# Reshaping a minibinder against a peptidase A2 domain

The target, from a peptidase A2 domain-containing protein of the PVC group: MALIYHYKILPGKKGSKVKTPSIPVCFKGNSNLKMDVIALVDSGADCSVIPKGLAEVLNLDLTGPKQDSFGFGGKIECIESDVSITLRQNHEEHEFKIPILVSSDDSCPIILGRNKFFSKFKITFDGKHEKLILKKHTV

The starting 64-residue minibinder: QEEIYETLFKKFFNKAVYDDDEEAQELALKYLKLAKKNAKDPKDKKIYKKMLKILYKQFGVEEQ

Folding the sequences together gives this model.
């Protein structure tokens, strides 16, 4: 089975609008707290990143080790944590836990990176048709 | 009622993102603001405010 998403137009730098391989994702925290957001699927990111505001909405554990992340105009302090995510299409639902970096910069984008996310699927970025295709690995 | 507005928010957010429904984006923000206004617990109001801040940024809309 494959999840097929069309690219989303999101705000870019300085008010530009950019078509991006971004998908709707449900982030699930403690005590059934959850929020649906749009997340960029980014093969250039080692680890998934969320802003601190989202981690607070989900009441995530923020006692983890601190780590620096680069690429958002310099060095940004992050906290290592984890979160459950749900990808939904039609009657199918895929839920799994991923490691994340919780960024102190609340303006950072929500990013799904390589660690423990890219290994779940064969991911195709079809730039011609502006589609993102996630295909679960066959056993 | 907060519960009703939260349910409507979820409905229109899903239409905005999964169905590419631009009109639904505005409705999603409207109902999330109403959920915040009608929340009785200050903790819940604070959570809704954080959710609105996230979605304003994702939709490219200025906070008002």
């Amino acid at each position: 089975m494959a999840l097929i998403y069309h690219y989303k137009i999101l705000p870019g730098k300085k008010g530009s609008k950019v078509k991006t391989p971004s998908i709707p994702v449900c982030f699930k925290g403690n005590s059934n707290l959850k929020m649906d957001v749009i997340a960029l699927v980014d093969s250039g990111a080692d680890c998934s990143v969320i802003p601190k505001g989202l981690a607070e909405v989900l009441n995530l554990d923020l006692t983890g080790p601190k780590q620096d992340s680069f690429g958002f105009g310099g060095k940004i302090e992050c906290i290592e944590s984890d979160v459950s995510i749900t990808l939904r299409q039609n009657h199918e639902e895929h839920e799994f836990k991923i490691p994340i970096l919780v960024s102190s910069d609340d303006s950072c984008p929500i990013i799904l990176g390589r660690n423990k996310f890219f290994s779940k699927f064969k991911i195709t970025f079809d730039g011609k048709h502006e589609k993102l295709i996630l295909k679960k690995h066959t056993v | 009622q907060e519960e009703i507005y939260e349910t409507l928010f979820k409905k229109f957010f899903n239409k905005a993102v999964y169905d590419d429904d631009e009109e639904a984006q505005e409705l999603a923000l409207k109902y999330l603001k109403l959920a915040k206004k009608n929340a009785k617990d200050p903790k819940d109001k604070k959570i809704y405010k954080k959710m609105l801040k996230i979605l304003y940024k994702q939709f490219g809309v200025e906070e008002q």

The site centres on target strands carrying P24, M35, D36, V37 and I38. Binder helix 1 lies across them, while helix 3 reaches target M35 and I38, a target helix bearing L54, E56 and V57, and a target loop at S107. The structures are predictions, and the binding changes are computed from them rather than measured. Each trial makes replacements in the parent sequence, the best binder so far.

## Helix 3 and the target strands

Trial 1 combines F13→H, I54→A and F59→N, and is predicted to impair binding. H13 exchanges packing on target D36 and V37 for a hydrogen bond to the D36 backbone. Alanine lacks the reach of I54 toward target M35 and L54, and N59 loses a marginal contact. Lost hydrophobic packing at binder position 54 is a likely cost.

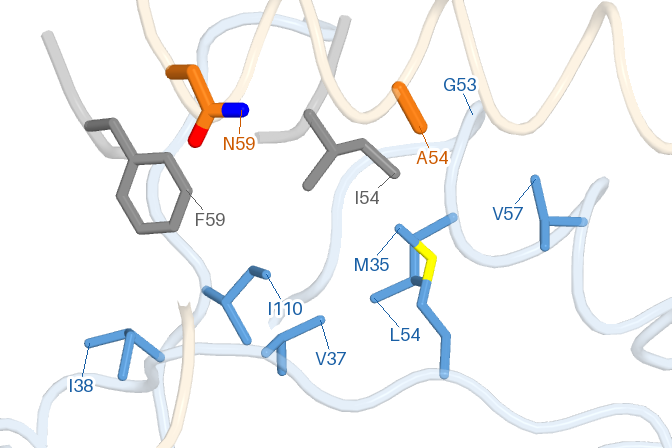
I54→A and F59→N near target M35, I38 and L54, with old side chains gray, new ones orange and target residues blue. Only one of the repeated predictions is pictured each time, with dashes for its possible hydrogen bonds; the text goes by what most predictions agree on, which may be fewer bonds.

In trial 2, Y18→A, M51→I, K57→Y and Q58→M are strongly disfavored by the calculation. No reliable pose emerges, so only the old contacts offer clues. Y18 rests on target P24 and M51 on target M35 and V57, while K57 and Q58 hydrogen-bond to the target backbone. Disturbing both helices together may remove too much support.

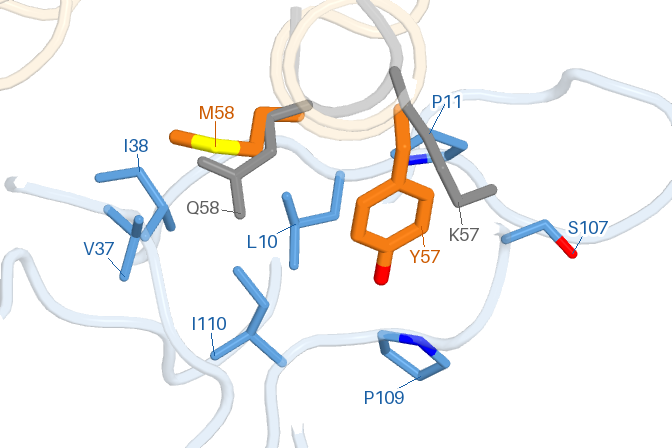
Q58→M and K57→Y beside target I38 and S107.

Trial 3 introduces N14→L, V17→T, K50→L and Q58→R, a set predicted to be very damaging. The binder cannot be placed with confidence. Threonine would bring a hydroxyl to the nonpolar target P24 and I38, and leucine cannot keep the salt bridge from K50 to target E56. Either could contribute.

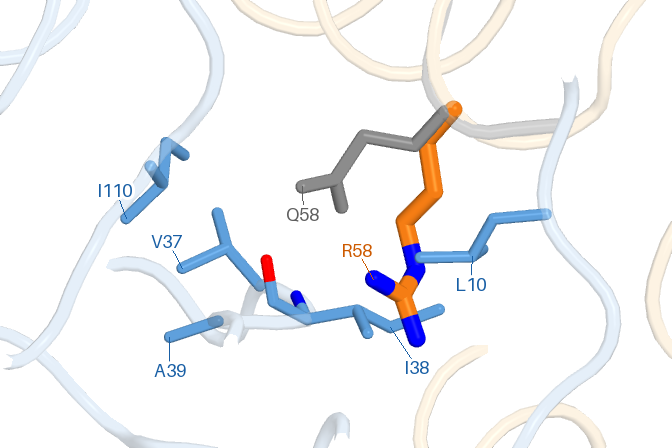
Q58→R, laid onto the parent's pose, near target V37 and I38.

Trial 4 makes M51→F, I54→E and K57→M, and is predicted to destabilize the complex. F51 spreads over target M35, D36 and V37 but leaves target V57, and M57 loses the hydrogen bond to target S107. E54 sits against target L54 and I110, where stripping water from a carboxylate is probably costly.

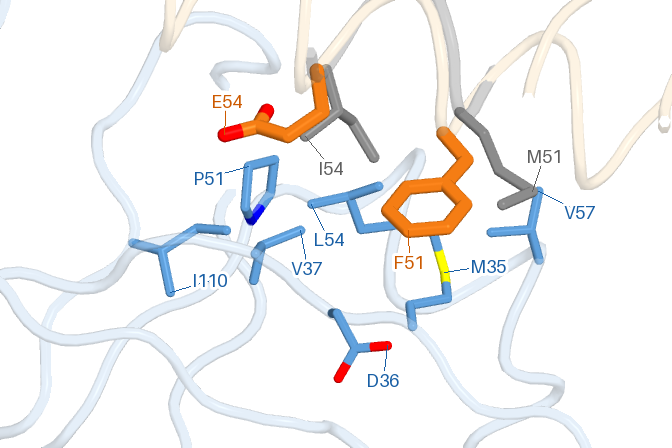
I54→E and M51→F among target M35, V37, L54 and I110.

V17→L, Y18→F and I54→M, in trial 5, are predicted to be severely harmful. These are chemically conservative replacements, yet they yield no dependable model. In the parent, V17 meets target P24 and I38, and I54 meets target M35 and L54, so their exact shapes may matter as well as their hydrophobicity.

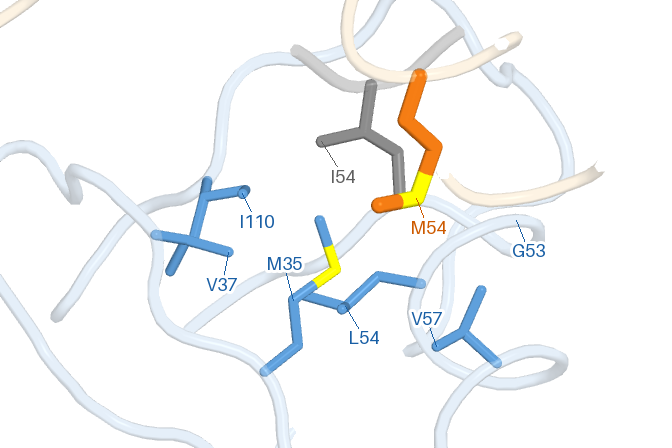
I54→M beside target M35, V37 and L54.

## The end of helix 3 and the target loop

Trial 6 brings N14→K, K57→V and Q58→L, and is predicted to improve binding. Binder V57 and L58 still lie against target S107 and I38, respectively, though their hydrogen bonds disappear, and K14 only grazes target D36. Binder F13 gains target M35, and V17 gains target D36 and V37, suggesting that closer seating of helix 1 outweighs the lost bonds. This becomes the parent sequence.

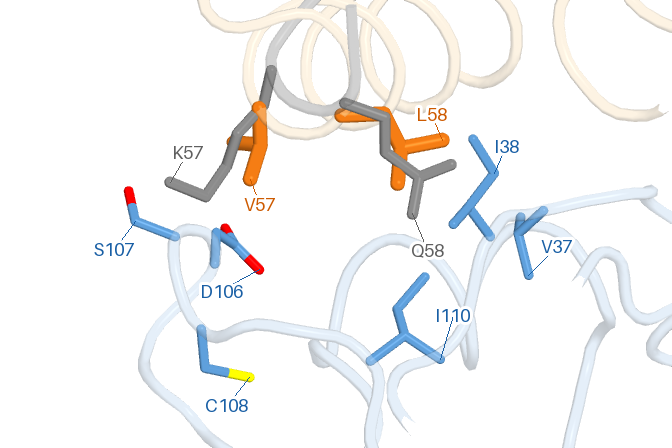
Q58→L and K57→V next to target I38, D106 and S107.

Trial 7, with I47→V, L55→W, V57→E and F59→A, is strongly disfavored by the calculation, and its placement is uncertain. Of the old residues, only binder V57 makes a firm contact, with target S107. Glutamate there might be repelled by neighbouring target D106, while tryptophan might crowd target M35.

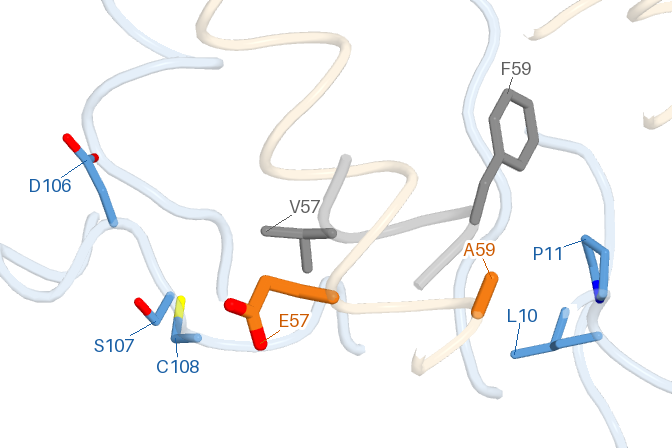
V57→E and F59→A near target P11, D106 and S107.

For trial 8 the replacements are I54→S, L55→F and V57→F, which are predicted to impair binding severely. Again no convincing complex forms. Serine would withdraw the hydrophobic cover from target M35 and L54, and the two new rings evidently do not make up for it.

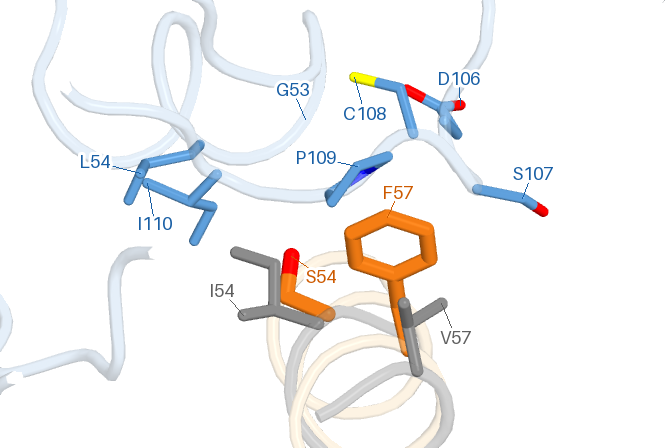
V57→F and I54→S, laid onto the parent's pose, near target L54, S107 and I110.

Trial 9 combines I47→V, K50→E, I54→V and L58→P, and is predicted to destabilize the complex greatly. The binder shifts, with V54 now against target I110 and P58 against target L10. E50 loses the salt bridge to target E56 and approaches the similarly charged target D106. Proline also tends to break helices, so both repulsion and distortion are plausible causes.

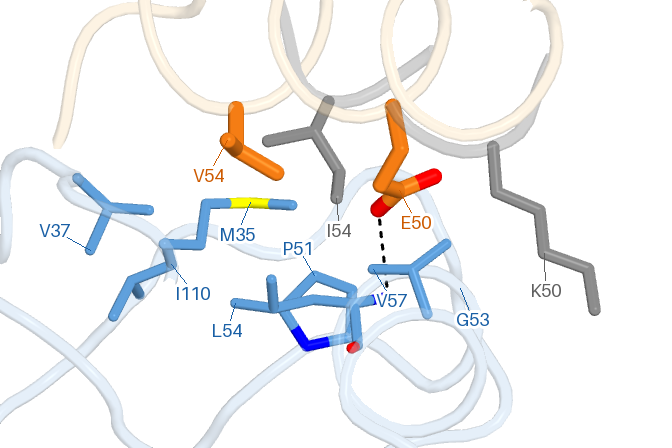
K50→E and I54→V near target G53, L54 and I110.

## Helix 1 and target D36

In trial 10, F13→K, K14→Q and V57→A are predicted to be tolerated, with essentially no net change. K13 trades aromatic packing for a salt bridge to target D36, Q14 remains peripheral, and A57 withdraws from target S107. Binder V17 also loses its contacts with target K8 and I38. The new ion pair may offset these losses, and the parent sequence is kept.

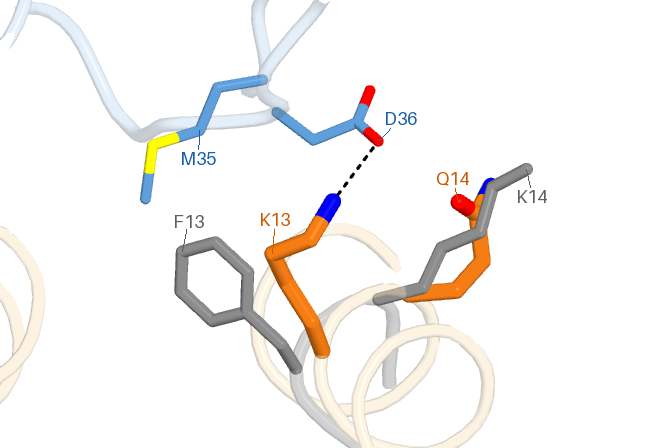
F13→K and K14→Q beside target M35 and D36.

V17→D, I47→S and L55→W make up trial 11, which is predicted to be very harmful. No trustworthy pose results. In the parent, I47 and L55 only brush the target, whereas V17 nestles among target P24, D36, V37 and I38. Aspartate is therefore the leading suspect, since it would put a charge in a largely nonpolar patch beside another acid.

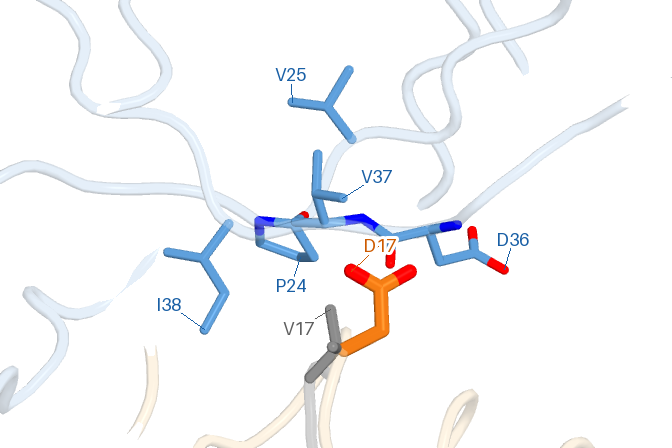
V17→D, laid onto the parent's pose, among target P24, D36, V37 and I38.

Trial 12 makes F13→N, Y18→H, E22→R and L58→K, and the calculation disfavors it. N13 hydrogen-bonds to the backbone of target D36, but H18 loses the tyrosine's packing and hydrogen bond with that residue, keeping only target P24. In helix 2, R22 gives up a salt bridge to target K17, while in helix 3, K58 still lies on target I38. The reduced contact at position 18, or a charge against that isoleucine, may explain the decline.

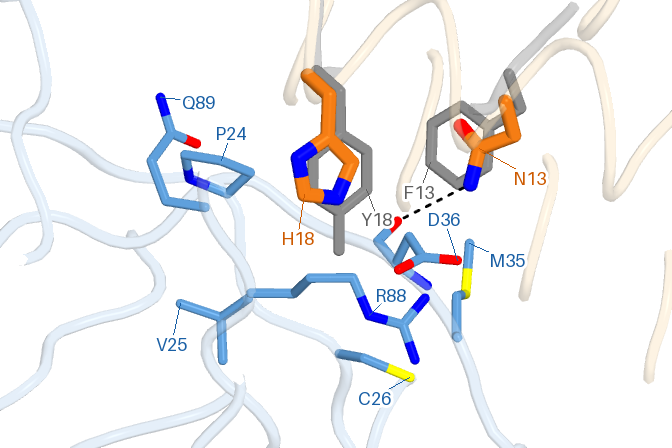
Y18→H and F13→N near target P24, M35 and D36.

## The target helix and the adjoining strands

Trial 13 introduces F13→R, E22→Y, K50→W and L58→Q, a combination predicted to be advantageous. R13 keeps contact with target M35 and adds a salt bridge to target D36, and the restored Q58 regains its hydrogen bond to the backbone of target I38. W50 lies over target G53 and E56, while Y22 merely skims target I9. These gains seem to outweigh the salt bridges lost at positions 22 and 50, and all four replacements enter the parent sequence.

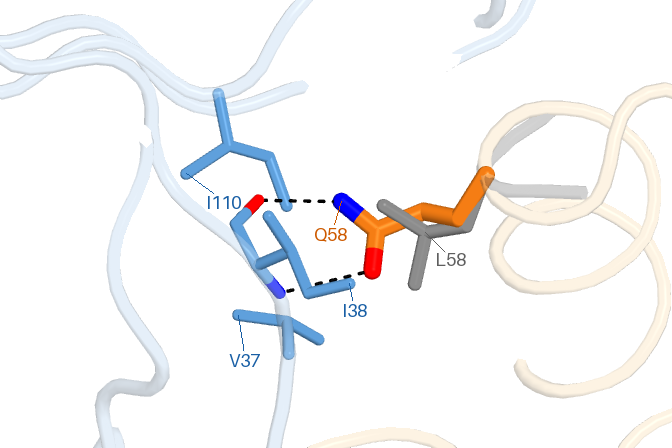
L58→Q beside target V37, I38 and I110.

With D20→S, L55→V and V57→I, trial 14 is predicted to impair binding. In the loop after helix 1, S20 reduces a salt bridge with target K8 to a hydrogen bond. The shorter V55 scarcely reaches target M35, and I57 simply keeps the contact with target S107. Binder R13 also loses its salt bridge to target D36, so weaker charge pairing is a reasonable explanation.

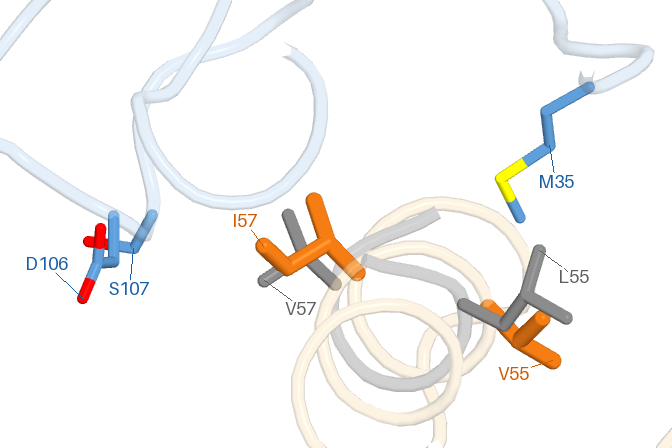
V57→I and L55→V near target M35, D106 and S107.

Trial 15 brings R13→N, W50→H and M51→K, which together are predicted to stabilize the complex. N13 exchanges the salt bridge with target D36 for a hydrogen bond to its backbone. H50 covers the same target residues as tryptophan, and K51 keeps target M35 and V57, presumably through its aliphatic stem. Elsewhere, binder V17 regains target I38, I47 settles on target V57, and K53 swaps a salt bridge to target D106 for a hydrogen bond to target S107. Since N13 also appears in the disfavored trial 12, the benefit may lie in the overall fit. This is the new parent sequence.

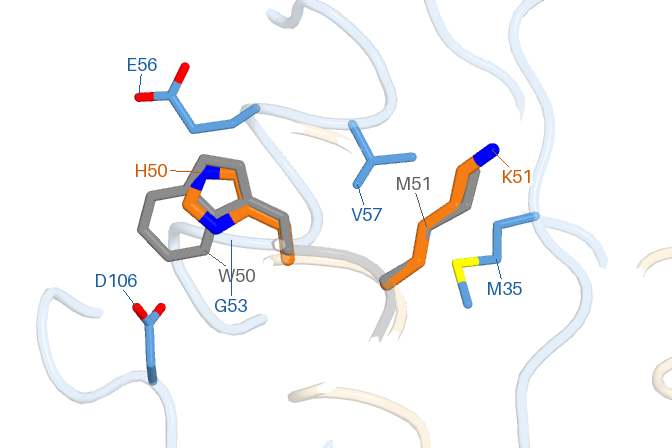
W50→H and M51→K against target M35, G53, E56 and V57.

In trial 16, V17→M, H50→T, V57→H and G60→W are predicted to be damaging. M17 retains target D36, V37 and I38 but loses target P24 and the backbone hydrogen bond to target K8. T50 trades target E56 for target V57, and H57 stays on target S107 while binder K53 loses hold of that loop. W60 adds contacts with target P11 and K17, apparently too little to compensate.

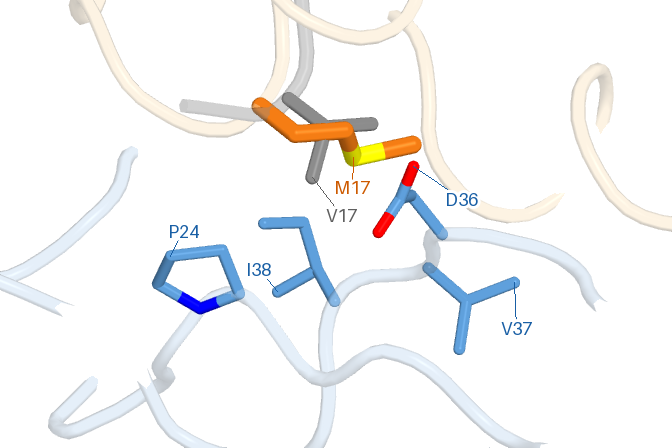
V17→M among target P24, D36, V37 and I38.

## The whole interface

The best design comes from trial 15 and is predicted to bind far better than the start, with a confidently modelled interface. It differs from the start by F13→N, N14→K, E22→Y, K50→H, M51→K and K57→V.

Its sequence: QEEIYETLFKKFNKKAVYDDDYEAQELALKYLKLAKKNAKDPKDKKIYKHKLKILYVQFGVEEQ

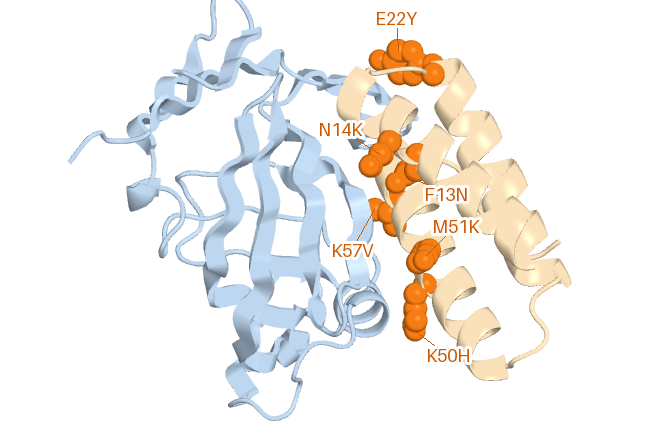
The final complex, with the target pale blue, the binder pale orange and side chains that differ from the start as orange spheres.

Every trial changes several residues, so preferences at single positions are inferences. The predictions favor two hydrophobic anchors: valine at binder position 17, fitted against target P24 and D36 to I38, and isoleucine at 54, against target M35 and L54. Every set that replaces either is disfavored, even when the replacement is conservative. Around them, the favored design has Y18 on target P24 and D36, an acidic D20 paired with target K8, and the amides N13 and Q58 hydrogen-bonded to the target's strand backbone.

Other positions allow more variety. Favored designs carry phenylalanine, arginine or asparagine at 13, leucine or glutamine at 58, and valine at 57. Facing the target helix, they keep isoleucine at 47 and use lysine or an aromatic ring at 50 and a long, flexible side chain at 51. The calculations argue against acids at 17, 50, 54 or 57, bulky rings at 55, positive charge at 58 and proline within helix 3.